# Designing a minibinder against a bacterial protein tyrosine phosphatase

The target is a bacterial protein tyrosine phosphatase, with this sequence: MGRHVLFVCTGNLCRSPLAEGILRKLLADRGINSIKVSSAGTFALTGWPAAELALEVAFHHKVDISSHRSRPISRELLDAADLVIGMERDHIIESNVVVKDGCGKYCLLSDFGPAHSRGREIEDPYGAPFDYFVSAYREIERHVEALLDHLVEHWGLNMPTDR

The starting binder has 67 residues: QRYLEMSEKEFEAFIRKYFGGGAALKFDFDDSKALRMLFKSIDPKDYEEFLKYYNEYKRELREERRR

Folding the sequences together gives this model.
Amino acid sequence: MGRHVLFVCTGNLCRSPLAEGILRKLLADRGINSIKVSSAGTFALTGWPAAELALEVAFHHKVDISSHRSRPISRELLDAADLVIGMERDHIIESNVVVKDGCGKYCLLSDFGPAHSRGREIEDPYGAPFDYFVSAYREIERHVEALLDHLVEHWGLNMPTDR
Amino acid sequence: QRYLEMSEKEFEAFIRKYFGGGAALKFDFDDSKALRMLFKSIDPKDYEEFLKYYNEYKRELREERRR
Repeated sequence: MGRHVLFVCTGNLCRSPLAEGILRKLLADRGINSIKVSSAGTFALTGWPAAELALEVAFHHKVDISSHRSRPISRELLDAADLVIGMERDHIIESNVVVKDGCGKYCLLSDFGPAHSRGREIEDPYGAPFDYFVSAYREIERHVEALLDHLVEHWGLNMPTDR
Repeated sequence: QRYLEMSEKEFEAFIRKYFGGGAALKFDFDDSKALRMLFKSIDPKDYEEFLKYYNEYKRELREERRR
């Protein structure tokens, strides 16, 4: 039974902190506390806050990523994760360079959605206008919701009902 | 208080330090080893501009695949 989900993007400033924040919120809303969620970047500096517009779009959706600090992927992080989820194929490629995927735990976030969207990459909104962050947030949220369904089913998670 | 922003010209000069003058105009964003080496040694003040150029390249690549 898996216990740790690691989201990976390039800078760990936008997409992966959003995915991390969204999944944490969804898990908390459902009373699930058995999963560790984290994020990192393939080409990230250490200790930077999420991008201003990522903080803004998250805040609009009541997702709190204000304590996020960027970090690069590492052998330790990749080895510890039960599922490593990239936003683009390059995130998977770079993770494989650091630790080769011997057990099939590296995948795209879009692999957890409807068939027509599987394999699609999620474009980095960094440096783009706010509406790109809104679009990225919505796409990430849809796939993270599908990911949660997958985790509940395959990791045997206890999901409290509405009462 | 530091000036944290870097002009395009300054960013190109930074790339030239790593790869020579010609390489700054044709830096290979598909060379994973070169990218890792650059990002490990990149000055934090230059990082945001390089990430912006990297994202532009990725955006153009997506457009070519979408046609």

The site on the target is mostly loops. Phe43, Leu45, Trp48 and Tyr126 offer aromatic and hydrophobic surface, while Glu88, Glu121, Glu123 and Asp124 supply negative charge, as do Asp90 and Glu94 on a helix. The binder meets this surface with its second and third helices.

Every structure and outcome here is computed by a model, and none has been tested experimentally. Each variant alters one binder residue in the working design, the best one so far, and is compared with it.

## Glu48 to Leu

What happens when Glu48, on the binder's third helix, becomes Leu?

Prediction: Predicted affinity rises. Glu48 packs against the target's Trp48 and Tyr126 and hydrogen bonds to Tyr126. Leu gives up the bond but keeps the packing, and a nonpolar side chain probably suits these rings better than a charge does. The binder's Asn55 also gains a hydrogen bond to the target's Tyr126 backbone. Leu48 joins the working design.

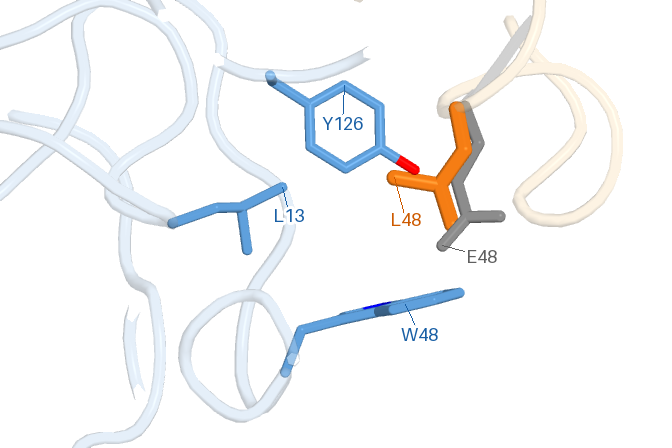
Glu48 to Leu beside the target's Leu13, Trp48 and Tyr126, with the old side chain gray, the new one orange and target residues blue. These views use one predicted model apiece and draw its polar contacts as dashes; the text counts only contacts that most of the models share.

## Ser32 to Val

How does the binder's second helix respond to Val in place of Ser32?

Prediction: This is a large predicted loss. Ser32 hydrogen bonds to the target's Glu94, which Val's side chain cannot do. The model cannot place this variant with confidence, so the cause stays uncertain. Ser32 remains.

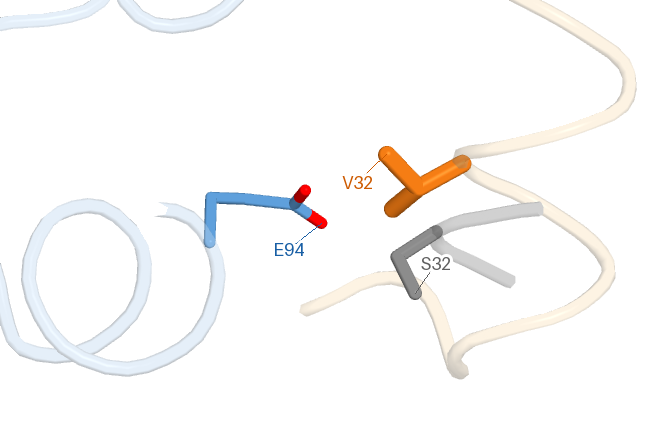
Ser32 to Val, with the target's Glu94.

## Leu51 to Ala

What if Leu51, on the third helix, shrinks to Ala?

Prediction: The change is predicted to be harmful. Leu51 rests against the target's Tyr126, and a methyl group would cover less of that ring. This is only an inference, since the variant has no reliable modelled position. Leu51 stays.

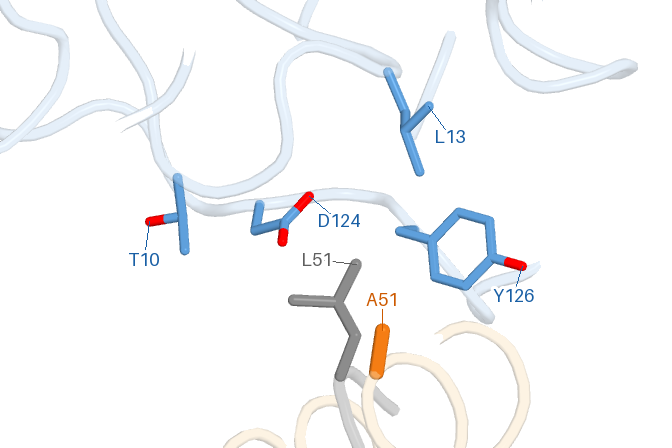
Leu51 to Ala near the target's Thr10, Leu13, Asp124 and Tyr126.

## Tyr47 to Thr

What follows from exchanging Tyr47, also on the third helix, for Thr?

Prediction: Predicted affinity is lower. Tyr47 hydrogen bonds to the backbone of the target's Phe43 and packs against Phe43 and Leu45. Thr also has a hydroxyl, but probably too short a reach, though the variant's placement is too uncertain to tell. Tyr47 is kept.

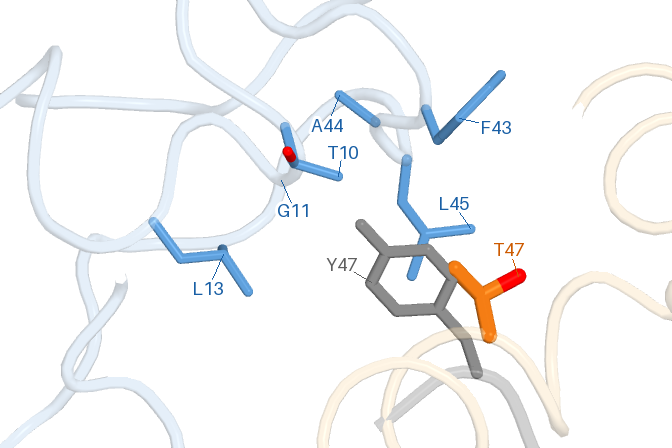
Tyr47 to Thr among the target's Thr10, Gly11, Leu13, Phe43, Ala44 and Leu45.

## Leu51 to Phe

How does Phe fare in place of Leu51?

Prediction: Predicted affinity falls. Leu packs against the target's Tyr126, while Phe also reaches Thr10, Gly11 and Asp124. Elsewhere, the binder's Arg62 loses a salt bridge to the target's Glu121. More contact need not mean a better fit: with Ala also a predicted loss, the space seems suited to Leu, which stays.

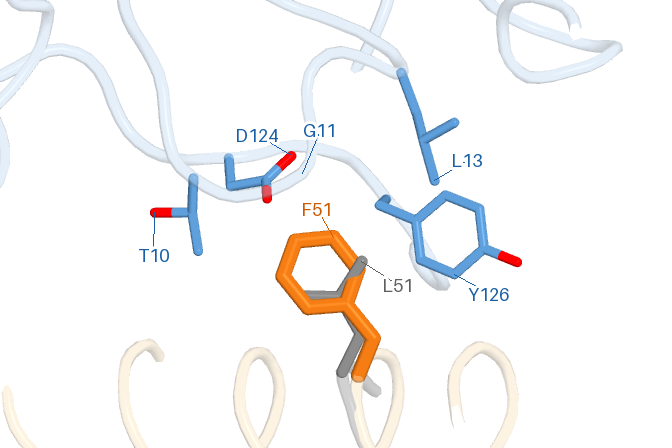
Leu51 to Phe beside the target's Thr10, Gly11, Leu13, Asp124 and Tyr126.

## Met6 to Arg

What does Arg do in place of Met6, on the binder's first helix?

Prediction: It brings a large predicted gain. Neither residue touches the target consistently, but other contacts shift. The binder's Phe39, Pro44 and Arg59 gain packing against the target's Thr10, Leu45 and Tyr132, respectively, while the binder's Tyr3 and Leu35 lose packing. Added positive charge may suit the acidic site, or the binder may settle differently; the contacts do not decide the matter. Arg6 enters the working design.

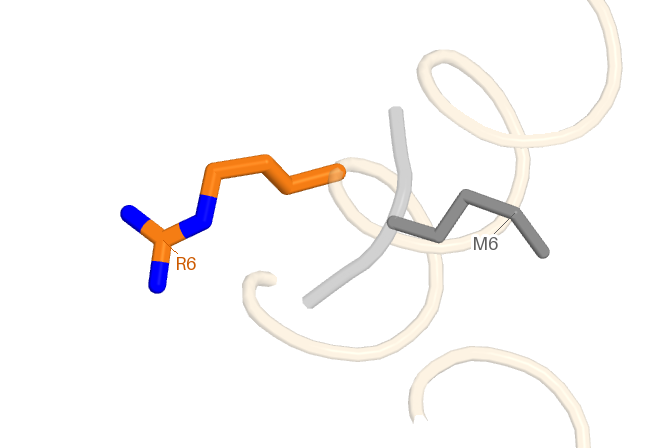
Met6 to Arg, with the old binder laid onto the new pose and no target residue near enough to draw.

## Asn55 to Ala

What is the effect of trimming Asn55, on the third helix, to Ala?

Prediction: The result is a predicted loss. Asn55 packs against the target's Asp124 and hydrogen bonds to both Asp124 and the Tyr126 backbone. Ala touches both residues but bonds to neither, which suggests that the amide matters. Asn55 is retained.

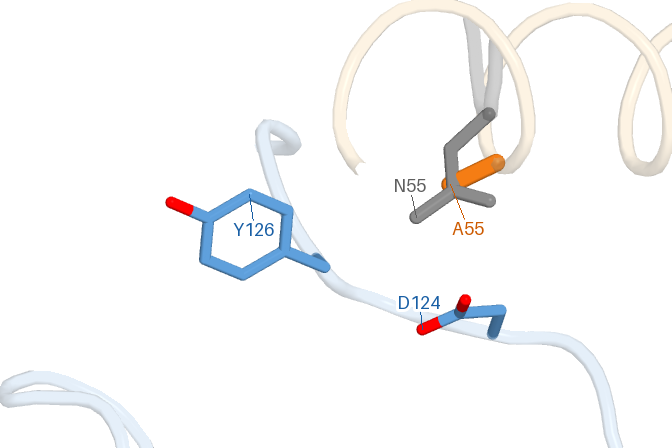
Asn55 to Ala, with the target's Asp124 and Tyr126.

## Tyr47 to Thr, with Arg6 present

How does Tyr47 to Thr turn out now that the binder carries Arg6?

Prediction: It is again predicted to be harmful. Thr preserves packing against the target's Phe43 and Leu45 but lacks Tyr's hydrogen bond to the Phe43 backbone. The binder's Arg36 also stops packing against Phe43. The ring probably serves to carry the hydroxyl out to its partner, and Tyr47 stays.

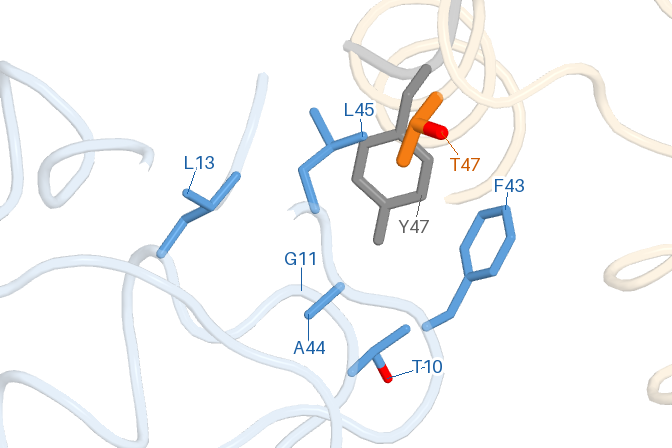
Tyr47 to Thr near the target's Thr10, Gly11, Leu13, Phe43, Ala44 and Leu45.

## Leu35 to Met

What happens if Leu35, on the second helix, becomes Met?

Prediction: Predicted affinity is about the same. Leu35 now only grazes the target's Asp90, and Met makes no lasting contact, so little appears to be given up. The working design keeps Leu35.

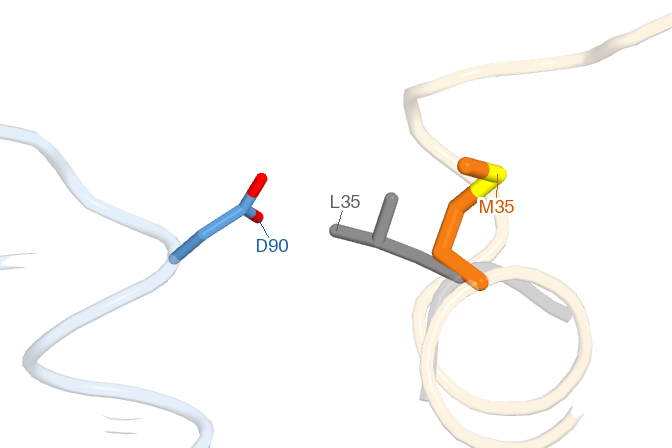
Leu35 to Met, with the target's Asp90.

## Leu35 to Ile

And what if Leu35 becomes Ile?

Prediction: This change is predicted to be helpful. Like Leu, Ile brushes the target's Asp90, and it also lightly touches Phe43. Its branching near the backbone may fit this edge of the interface better, although such faint contacts are a thin explanation. Ile35 is carried forward.

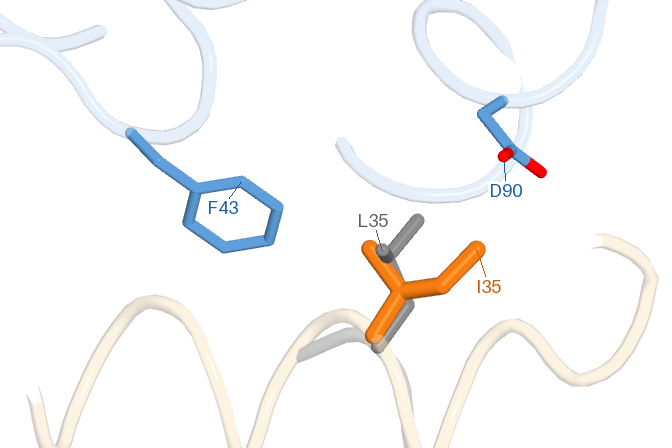
Leu35 to Ile beside the target's Phe43 and Asp90.

## Arg36 to Trp

What comes of replacing Arg36, on the second helix, with Trp?

Prediction: Predicted affinity falls sharply. Arg36 packs against the target's Phe43 and Glu94 and forms a salt bridge with Glu94. Trp still meets Phe43 and hydrogen bonds to Glu94, but it is neutral and rigid. This spot seems to favor Arg's flexible stem and charged tip, so Arg36 remains.

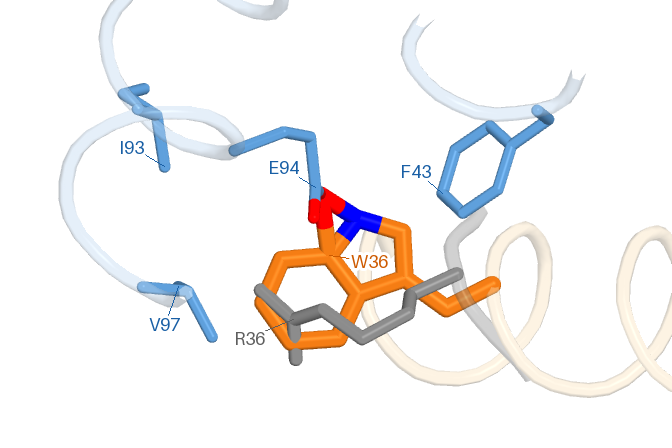
Arg36 to Trp among the target's Phe43, Ile93, Glu94 and Val97.

## Ser32 to Val, with Arg6 and Ile35 present

How does Ser32 to Val fare alongside Arg6 and Ile35?

Prediction: Once more, predicted affinity is much lower. Here Ser32 packs against the target's Ile93 with no hydrogen bond to Glu94, so losing that bond cannot explain both results. Val loses the packing and merely skims Glu94, and the binder's Arg36 stops packing against Glu94. A bulkier, branched residue may fit poorly here or strain the helix. Ser32 stays.

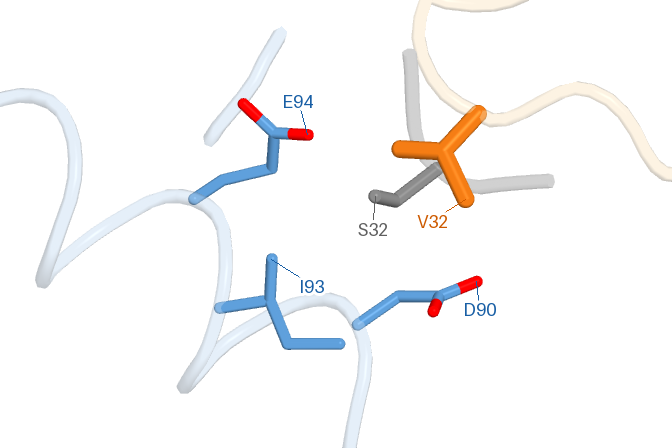
Ser32 to Val near the target's Asp90, Ile93 and Glu94.

## Asn55 to Ala, with Ile35 present

What does Asn55 to Ala do in the design containing Ile35?

Prediction: Predicted affinity falls here too. Ala again touches the target's Asp124 and Tyr126 without Asn's hydrogen bonds. The binder's Ile35 gains packing against the target's Phe43, but such shifts apparently do not compensate. Asn55 is kept.

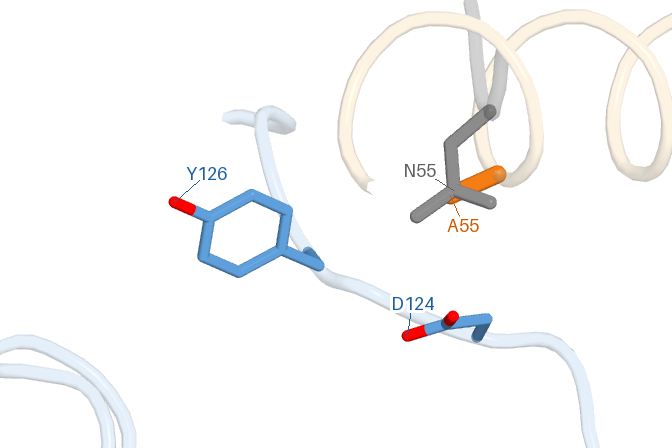
Asn55 to Ala beside the target's Asp124 and Tyr126.

## Ser41 to Asn

What if Ser41, on the second helix, becomes Asn?

Prediction: The predicted loss is large. Neither side chain has a persistent target contact, yet the binder's Arg36, Lys52 and Arg59 lose packing against the target's Glu94, Gly127 and Tyr132, respectively. The binder's Lys58 gains a salt bridge to the target's Asp90. A shift in the helices is possible, but the contacts give no direct cause. Ser41 remains.

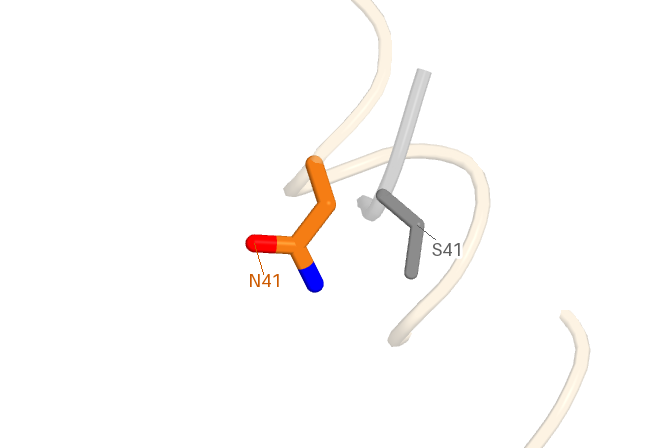
Ser41 to Asn, with no target residue close enough to show.

## Phe27 to Val

What is the effect of changing Phe27, in a binder loop, to Val?

Prediction: The change is predicted to be harmless, with no clear benefit. Neither residue stays in contact with the target, and the interface seems not to depend on this ring. The working design keeps Phe27.

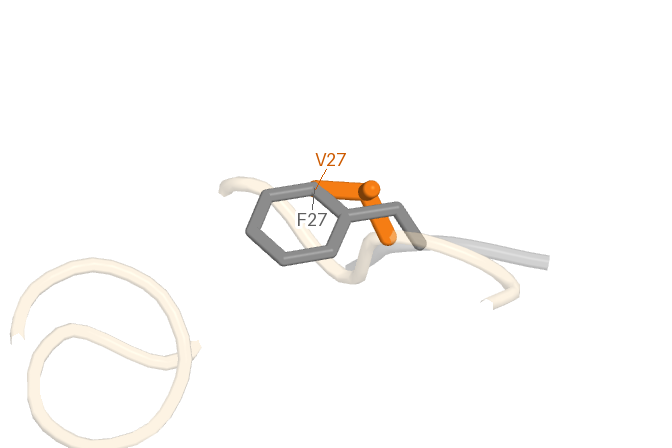
Phe27 to Val, with no target residue nearby to draw.

## Ser7 to Ala

How does Ala do in place of Ser7, on the first helix?

Prediction: Predicted affinity is essentially unchanged. Neither residue engages the target steadily, and the binder's Arg36 loses its packing against the target's Glu94 at no evident cost. That particular packing is therefore unlikely to explain the earlier predicted losses alone. Ser7 stays.

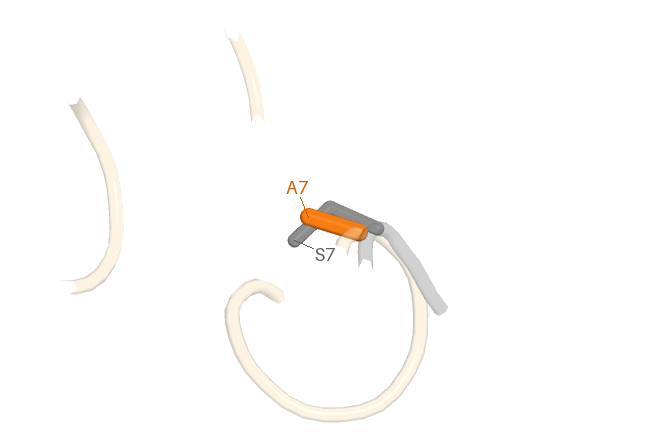
Ser7 to Ala, too far from the target for any of its residues to be drawn.

## Arg62 to Met

What happens when Arg62, late in the third helix, becomes Met?

Prediction: Predicted affinity holds about level. Arg62 forms salt bridges with the target's Glu88, Glu121 and Glu123, whereas Met only brushes Glu123. Salt bridges exposed to water often add little, because water already stabilizes the separate charges, and that may apply here. Arg62 is retained.

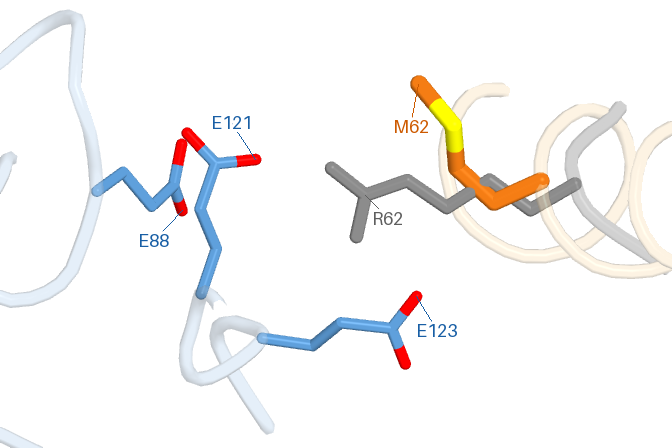
Arg62 to Met beside the target's Glu88, Glu121 and Glu123.

## Asn55 to Gly

What follows if Asn55 becomes Gly?

Prediction: Predicted affinity is lower. Gly has none of Asn's hydrogen bonds and hardly reaches the target's Asp124, while the binder's Leu48 loses its packing against the target's Tyr126. Gly can also loosen a helix, but the missing amide is what it shares with Ala and is the likelier cause. Asn55 stays.

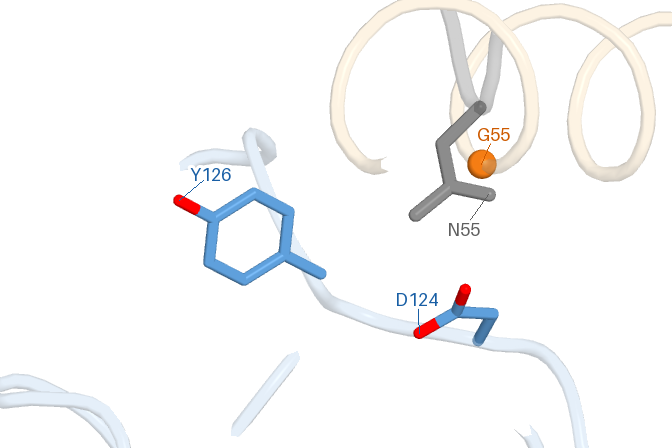
Asn55 to Gly, with the target's Asp124 and Tyr126.

## Tyr47 to Val

What does Val do in place of Tyr47?

Prediction: It is predicted to be very harmful. Val keeps packing against the target's Leu45 but loses both the packing on Phe43 and the hydrogen bond to its backbone. Thr, a smaller predicted loss, still packed against Phe43, which suggests that both ring and hydroxyl contribute. Tyr47 remains.

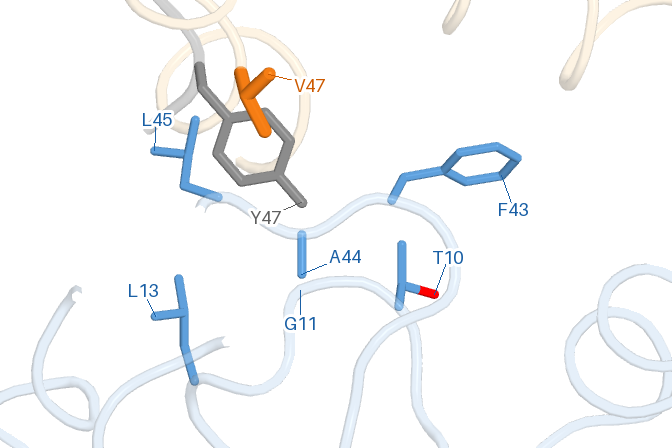
Tyr47 to Val among the target's Thr10, Gly11, Leu13, Phe43, Ala44 and Leu45.

## The final design

The best design overall carries Glu48 to Leu, Met6 to Arg and Leu35 to Ile. Its predicted affinity is much higher than the starting binder's, and its interface is modelled with confidence.

Its sequence is: QRYLERSEKEFEAFIRKYFGGGAALKFDFDDSKAIRMLFKSIDPKDYLEFLKYYNEYKRELREERRR

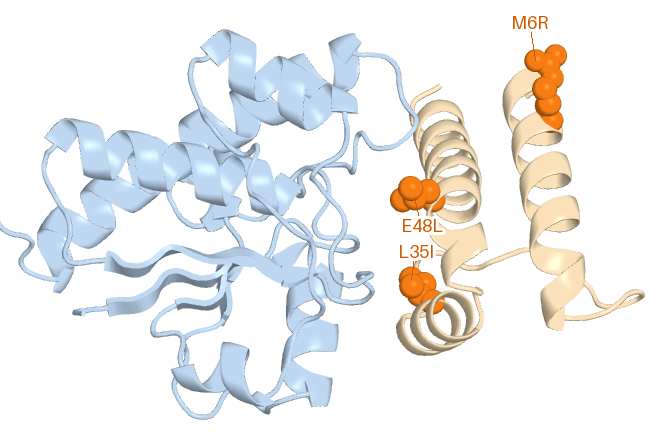
The final complex, with the target pale blue, the binder pale orange and the side chains that differ from the start as orange spheres.

## What this target wants from a binder

The predictions favor nonpolar cover for the target's aromatic residues, combined with well-placed polar groups. On the binder's third helix, that means Leu48 against the target's Trp48 and Tyr126, and Leu51 against Tyr126, where both Ala and Phe are predicted losses. They favor Tyr47 for reaching the target's Phe43 and Leu45 and bonding to the Phe43 backbone, and Asn55 for bonding to the target's Asp124 and Tyr126 backbone. Shortening either is disfavored.

On the second helix, the predictions favor positively charged Arg36 between the target's Phe43 and Glu94, a small Ser32 beside the target's Ile93, and Ile35 at the edge. They argue strongly against Trp at 36 and Val at 32.

The salt bridges of the binder's Arg62 appear dispensable, and binder positions 7 and 27 tolerate the changes tried. Positions without steady target contact can still matter: the predictions strongly favor Arg over Met at 6 and Ser over Asn at 41, for reasons the contacts leave open.